# Fitting a nanobody to the polar helical face of a thioredoxin family protein

How do you grip a surface that offers so little grease? On this thioredoxin family protein from the Bacteroidota/Chlorobiota group, the site is mostly helical, with a leucine and a methionine scattered among histidines, amides and charged side chains. A binder has to pack against it while finding partners for the polar groups it buries. Every structure and binding effect here is a model prediction, and experiments might disagree.

Target: MTEVKNRIIPRELIDEAYTYEQYREMIDRRLEEGKTTGENHSEAMLHYTNMNVHRMKRHDKRTDLTDKVIEKLQQVDRNWIWLVLTEAWCGDAAQSIPIISKMAEESENIDLRLILRDENLDVMDEFLHNGKSRSIPKLICLDADTLEVLGSWGPRPHEAQEMYDTLRGSSEVAYQEVAEHLHKWYADDKGNEIQQEFYYLIDEWERA

Starting nanobody: EVQLVESGGGLVQAGGSLRLSCVASGITISEDSLAWYRQPPGNERDWVATIFKGMIIYADSVKGRFTVSRDNAKNTLYLQMNSLEPEDTATYYCWDFDYEIWGQGTLVTVSS

Predicted complex (target, then binder):
Amino acid sequence: MTEVKNRIIPRELIDEAYTYEQYREMIDRRLEEGKTTGENHSEAMLHYTNMNVHRMKRHDKRTDLTDKVIEKLQQVDRNWIWLVLTEAWCGDAAQSIPIISKMAEESENIDLRLILRDENLDVMDEFLHNGKSRSIPKLICLDADTLEVLGSWGPRPHEAQEMYDTLRGSSEVAYQEVAEHLHKWYADDKGNEIQQEFYYLIDEWERA
Amino acid sequence: EVQLVESGGGLVQAGGSLRLSCVASGITISEDSLAWYRQPPGNERDWVATIFKGMIIYADSVKGRFTVSRDNAKNTLYLQMNSLEPEDTATYYCWDFDYEIWGQGTLVTVSS
């Protein structure tokens, strides 16, 4: 049991992980081949993956970081790896990962790496949401030298998660309607809540 | 200002055909990804078809019966619906991927 915990994130996994640019290029290439990530390549999943490409592109172009989070990121002295579990069809991942990428770029000490959940279920199962679900995106903050886990974040900002949980608990709201409310929330929030949460998490991880 | 306006809905008998139009303004449809969705009465909105990067993809339930096309000169997306079934009864919406906006919808009723 403790042996498995100490070997959850091997160096080889990090070395083989995608950078953000490689992740985006991989998605574009798979879409050209009529595929997404994971096992389900139905045309519906291609539709959702294309939607997510547009979401990431919009964030790349239009989402700004706050001065406060920029200053915090520039003060990071430890070398970190931010390892993110994701899939191309995941809408929450599309809303968060571009912003996480922008934040990582503000520090020379943060190396953002992405891995696919369905190819890394052994890792995913050590970072279950509420101990129960394989929810993505999931960011794991690692010490870059030791690969010690310093903390994690995900799958959603707190306000979005509370709204999601409330709507999912209601028998009157179908899942597609939940998704519509959630993505409206992201559009209105404009990336502010995730940045505020990382502002405080960076302090926690620095001291971990 | 980005706007999508659907039209062409109406009452049609099972086995019939109907062509919907989505006129776009504030965007150029030849450059954007666009989709058709539909919302059956009392149900959630379902994806119907998407056009992006020269590809056109369809939900299984409409494949072979529905065809998407566009007229770039008129900045208009079309949905040609053939062999209509009562289960196709819904309000049909056009949707833009970049702005994530809906049109107002156009109602299609397929009678048995």

Numbering is sequential along each chain, not by an antibody scheme. All swaps are on the binder, and the running best begins as the starting nanobody.

## CDR1 and CDR2 along the helix

The first variant is S33Y, in CDR1, where the serine hydrogen-bonds to target N50 and H54 and rests against that histidine. The predicted strength of binding shrinks drastically. No reliable pose emerges, so one can only suspect that the ring is hard to accommodate among its present neighbours.

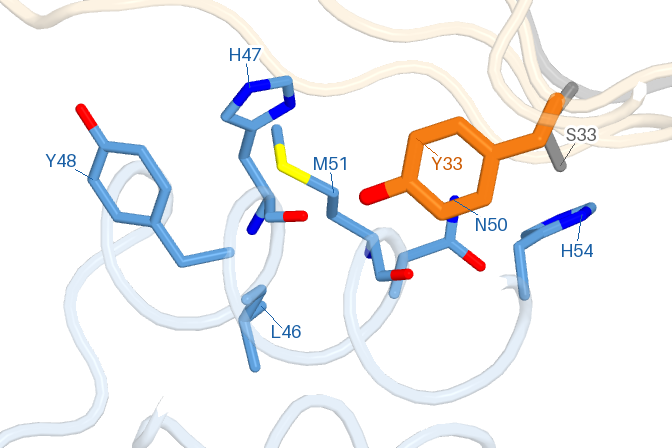
S33Y laid onto the earlier pose near target H47, N50, M51 and H54, with the old side chain gray, the new one orange and target residues blue. Each close-up shows one of several predicted models, with close polar atoms joined by dashes; the description keeps to bonds found in a majority of the models.

I57Y alters a CDR2 isoleucine that sits against target E43, L46 and H47. The modelled interaction with the target suffers. Tyrosine still reaches E43 and L46 but lets go of H47, suggesting that a flat ring fits this spot less well than an aliphatic chain.

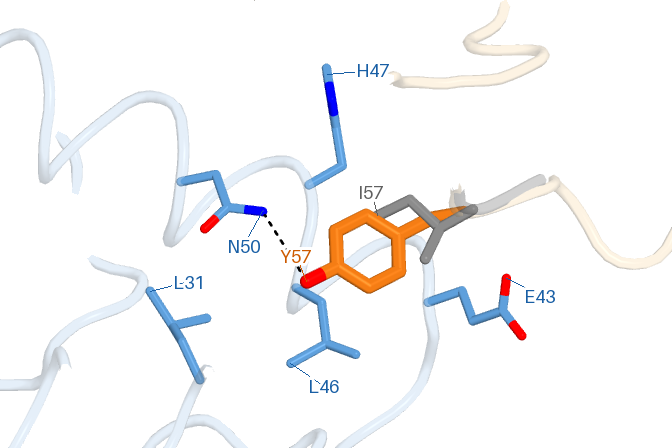
I57Y with target E43, L46 and H47.

T50I removes a CDR2 hydroxyl that hydrogen-bonds to target H47. Predicted affinity afterwards stands below that of the running best. The isoleucine lies against target H47 and N50, and the pose shifts. Binder D32 picks up a salt bridge to target K57, but binder S33 loses its hydrogen bond to target H54, and framework W47 loses its own to target H47. Extra packing apparently cannot replace this polar network.

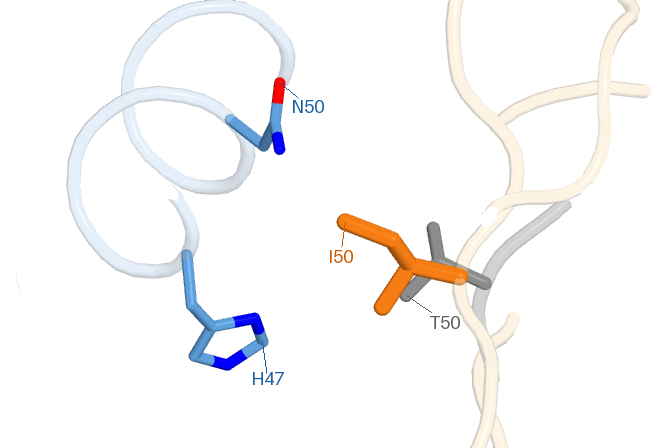
T50I beside target H47 and N50, with the old binder laid onto the new pose.

## CDR3 and the neighbouring loops

Next come F52H, F97D and E100N together. In CDR2, F52 touches target N50. In CDR3, F97 covers target H47, N50, M51 and H54 and hydrogen-bonds through its backbone to target R58, with which E100 forms a salt bridge. If these swaps were made, binding would probably be compromised. The nanobody docks differently: H52 meets target E193, Q196 and Y200, D97 finds target K68 and Y200, and N100 has no lasting partner. Changing so many contacts at once may leave too little to specify the original site.

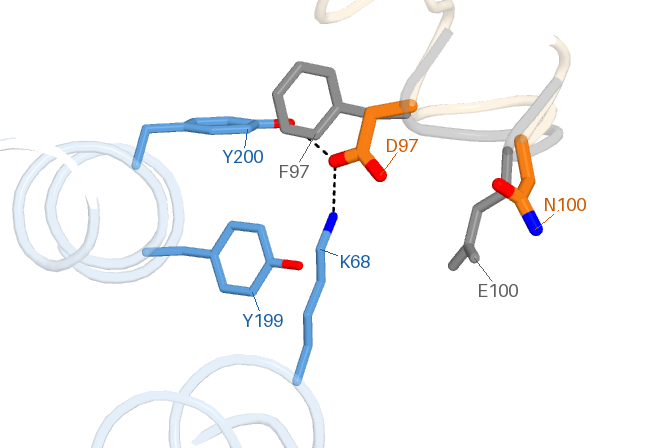
F97D and E100N with target K68, Y199 and Y200, the old binder laid onto the new pose.

Y58S, F97R and E100Q change the same two CDR3 positions, plus a CDR2 tyrosine whose backbone hydrogen-bonds to target E43. With the binder modified this way, its computed affinity falls steeply, and its placement is uncertain. Adding a positive charge and removing a negative one near target R55 and R58 looks unfavorable, though the three effects cannot be separated.

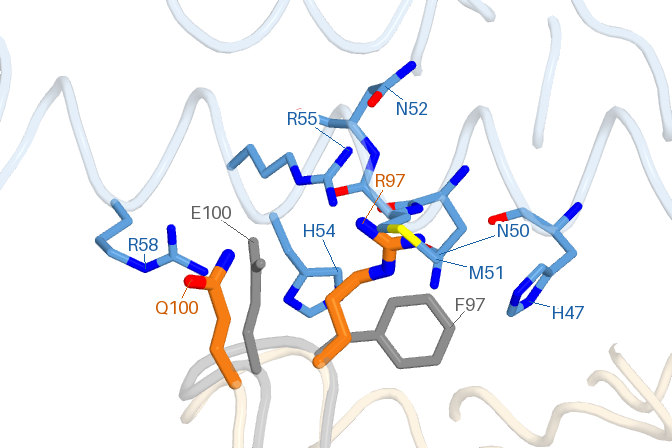
F97R and E100Q laid onto the earlier pose near target M51, H54, R55 and R58.

I57R puts a charge where the isoleucine contacts target E43, L46 and H47. For this variant, the expected strength of binding drops sharply, and no convincing complex forms. You might hope for a salt bridge to E43, but the position more likely needs a nonpolar group against L46 and H47.

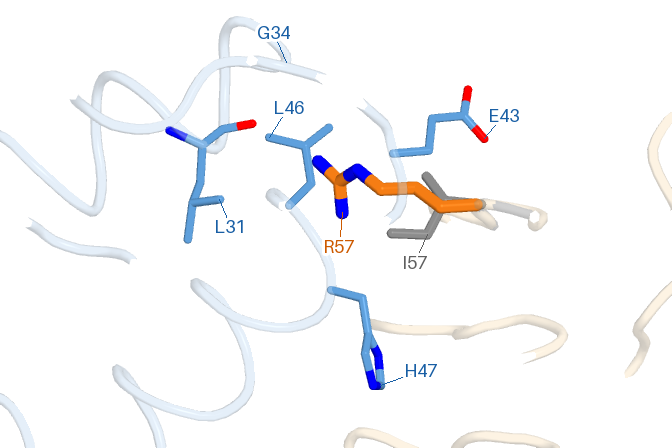
I57R laid onto the earlier pose near target E43, L46 and H47.

M55I swaps a CDR2 methionine that only grazes target L31. The predicted interaction suffers badly, with no dependable pose. So slight a contact does not explain the loss.

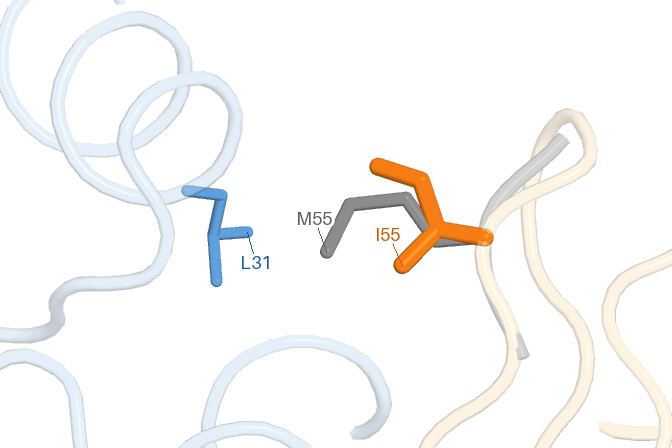
M55I laid onto the earlier pose beside target L31.

Another variant combines E31D, F97D and E100N. E31, in CDR1, has no persistent target contact, while F97 covers the helix and E100 pairs with target R58. Computed affinity stands far below that of the running best, and the docking is unresolved. Losing the ring and the salt bridge together may be responsible, but no single swap can be blamed.

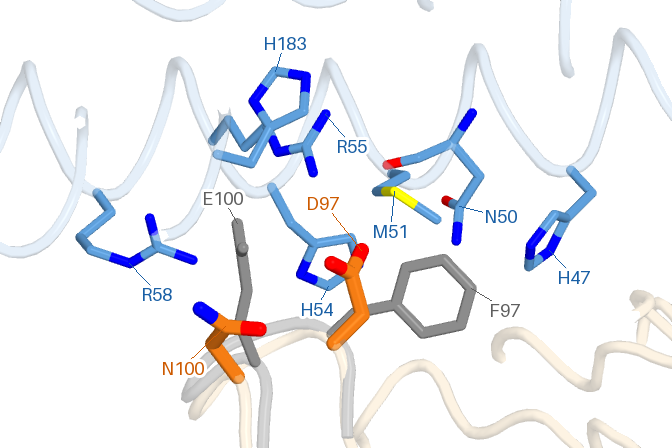
F97D and E100N laid onto the earlier pose near target H54, R55, R58 and H183.

S33N offers an amide in place of the hydroxyl that bonds to target N50 and H54. Binding would probably be severely compromised by this swap, and the model settles on no trustworthy pose. Hydrogen-bonding ability alone is evidently insufficient here, perhaps because the geometry is tight.

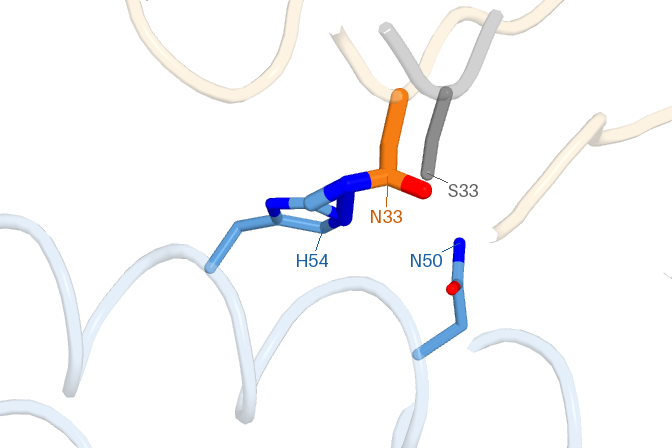
S33N with target N50 and H54.

F52I, Y58L and F97R replace the aromatic residues that contact target N50, E43 and the stretch from H47 to R58, respectively. Modelled affinity falls a long way, again without a credible pose. Both variants containing R97 fare very poorly, which fits repulsion from the target's arginines, although neither isolates that swap.

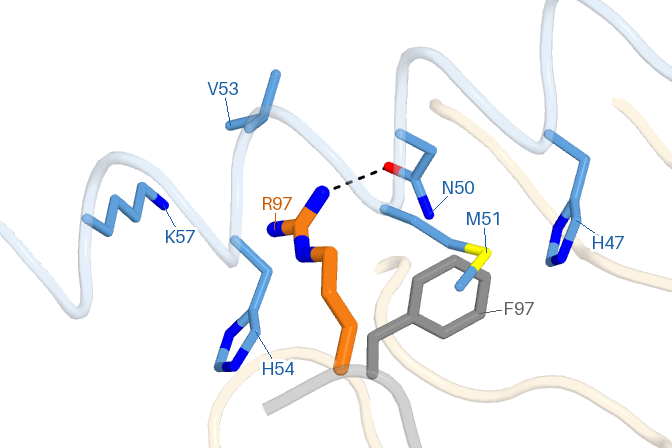
F97R with target H47, N50, M51, H54 and K57.

## The CDR3 glutamate

E100Q, on its own, keeps the shape of the side chain that lies against target R58 and forms a salt bridge with it, but removes the charge. The predicted strength of binding shrinks greatly, leaving no well-defined complex. Because glutamine is so similar in size, this is good evidence that the charge matters.

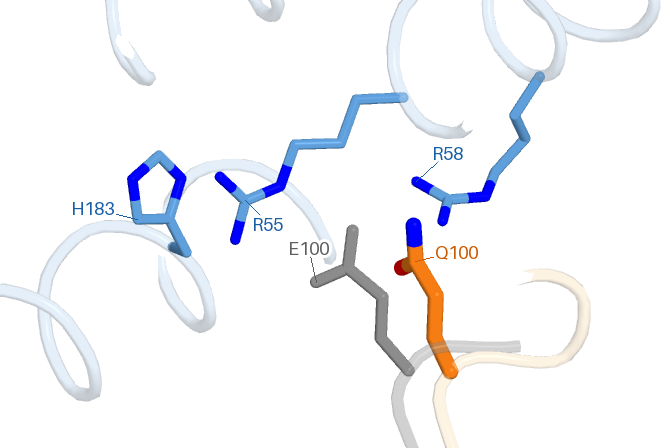
E100Q laid onto the earlier pose near target R55, R58 and H183.

E100P replaces that same partner of target R58 with a rigid ring. The computed interaction suffers heavily, and the binder cannot be placed with confidence. Proline may distort the loop, but lost charge is the simpler explanation, since every replacement tried here shares it.

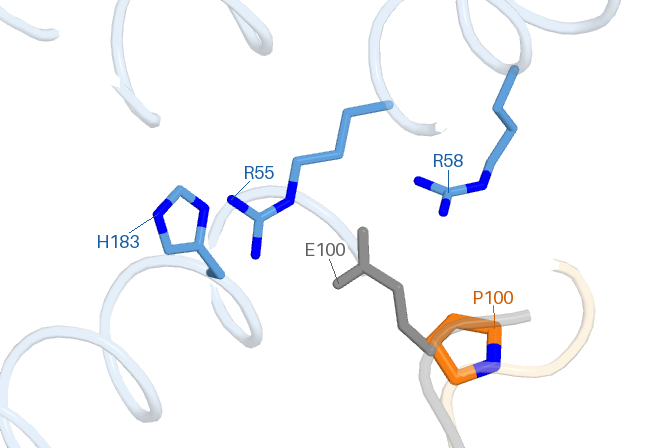
E100P laid onto the earlier pose near target R55, R58 and H183.

## The loops facing the target's histidines

I57L moves a methyl branch on the side chain touching target E43, L46 and H47. Predicted affinity stands above that of the running best, so L57 is carried forward. Leucine touches the same three residues, and the contacts alone do not explain the gain. Branching farther from the backbone may let it settle more comfortably.

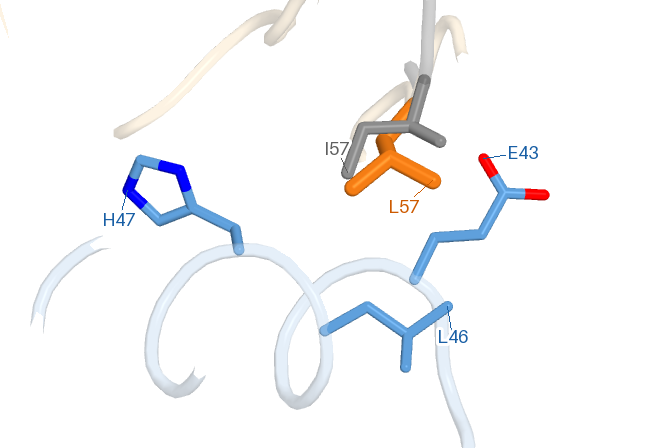
I57L with target E43, L46 and H47.

S33Y now returns on the L57 background, again replacing the serine that bonds to target N50 and H54. Binding would probably be much weaker with it, and the running best keeps its serine. This time there is a pose to inspect. Y33 hydrogen-bonds to target H47, including its backbone, and packs against H47, N50, M51 and H54. Meanwhile the framework loses contacts: binder Y37 no longer packs against target H47, E44 leaves target Q176, and R45 gives up a salt bridge to target E180. Y33 covers the very residues that binder F97 covers in the starting design, so the two rings may compete for space.

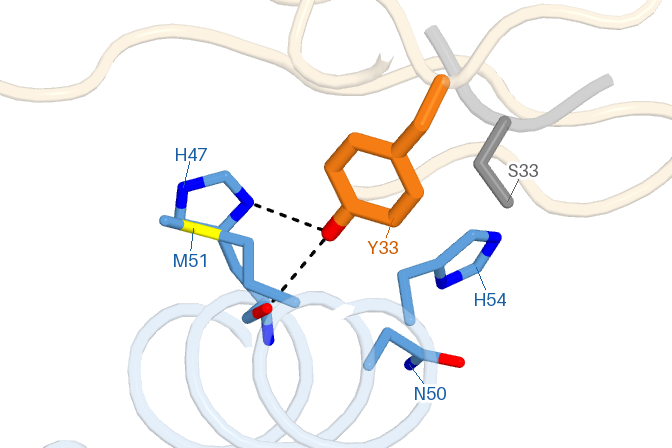
S33Y with target H47, N50, M51 and H54.

The following variant adds E31D, S33Y and F97D to the L57 design. E31 has no stable partner, S33 bonds to target N50 and H54, and F97 spans target H47, N50, M51 and H54. Through these swaps the predicted affinity rises, and all three join the running best.

Y33 now occupies the patch that F97 covered, hydrogen-bonding to the side chain of target H47 and the backbones of H47 and M51. D97 touches target M51, keeps the backbone bond to R58, and forms salt bridges with both R55 and R58. D31 still has no steady contact. Elsewhere, binder F52 trades target L31 and N50 for H54, M55 reaches target N50, and W95 meets target H183.

My reading is a division of labor, with tyrosine supplying the ring and aspartate making room while answering the arginines. Unlike the earlier D97 variants, this one also retains E100. Still, the gain belongs to the combination, since neither E31D nor F97D is tested alone.

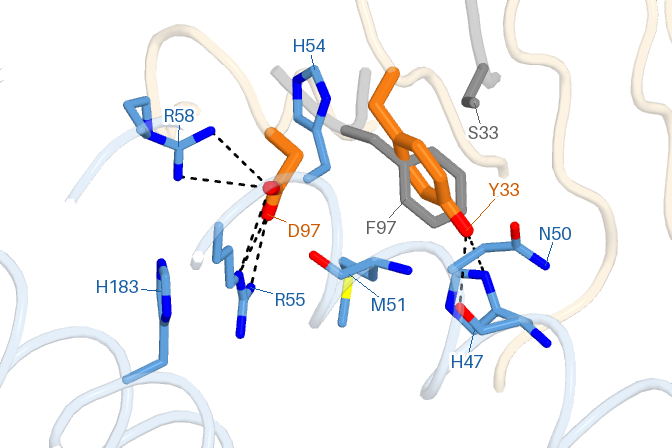
F97D and S33Y with target H47, N50, M51, H54, R55 and R58.

L57V shortens the leucine, which now rests on target L46 and H47. The modelled strength of binding shrinks markedly. The nanobody adopts another pose, with valine against target Q176. Valine probably lacks the reach to hold the original patch.

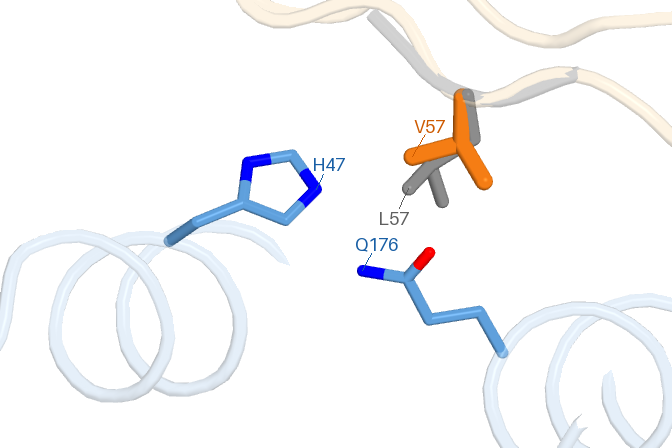
L57V with target H47 and Q176, the old binder laid onto the new pose.

D98F replaces a CDR3 aspartate that touches and hydrogen-bonds to target H54. The predicted interaction suffers greatly. In a different pose, the phenylalanine lies against target H54, R58 and K61, with a backbone hydrogen bond to R62. A small acid seems to suit this basic stretch better than a bulky ring.

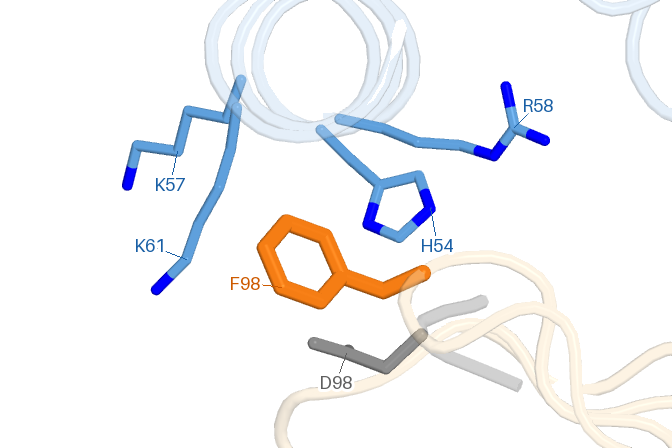
D98F with target H54, K57, R58 and K61.

## What the target wants from a binder

The best design overall carries E31D, S33Y, I57L and F97D. It is predicted to bind far better than the starting nanobody, with a confidently modelled interface.

Final nanobody: EVQLVESGGGLVQAGGSLRLSCVASGITISDDYLAWYRQPPGNERDWVATIFKGMILYADSVKGRFTVSRDNAKNTLYLQMNSLEPEDTATYYCWDDDYEIWGQGTLVTVSS

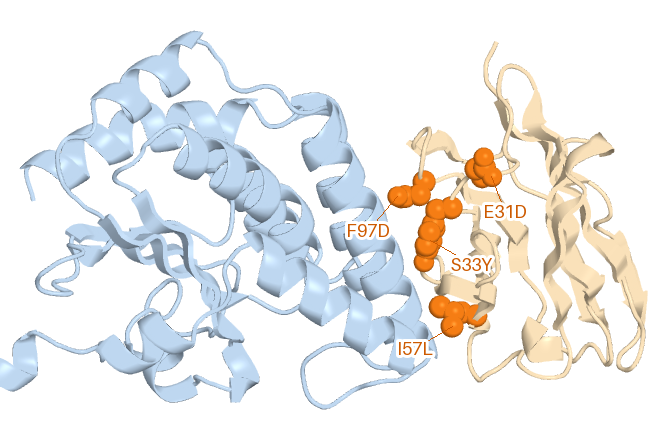
The final complex, with the target pale blue, the binder pale orange and side chains that differ from the start as orange spheres.

The predictions favor one aromatic ring over target H47, N50, M51 and H54, best supplied by binder Y33 in company with D97. They favor an acidic CDR3, with D97 facing target R55 and R58, D98 bonding to target H54, and E100 engaging target R58 and H183. Target L46 and H47 are best served by leucine at binder position 57.

Target H47 also appears to want hydrogen-bond partners, which binder Y33, Y37, W47 and T50 provide. Around this core, binder Y58 and K63 hold target E43, while binder E44, R45 and W102 reach target Q176 and E180, though these outer contacts are not tested individually.

The predictions argue against neutralizing binder E100, making positions 50 or 98 nonpolar, pairing Y33 with F97, and putting a short, aromatic or positive side chain at 57. Arginine at 97 looks risky, and M55 is worth keeping. Above all, judge each swap alongside its neighbours, because the same tyrosine at 33 appears in both very poor variants and the best one.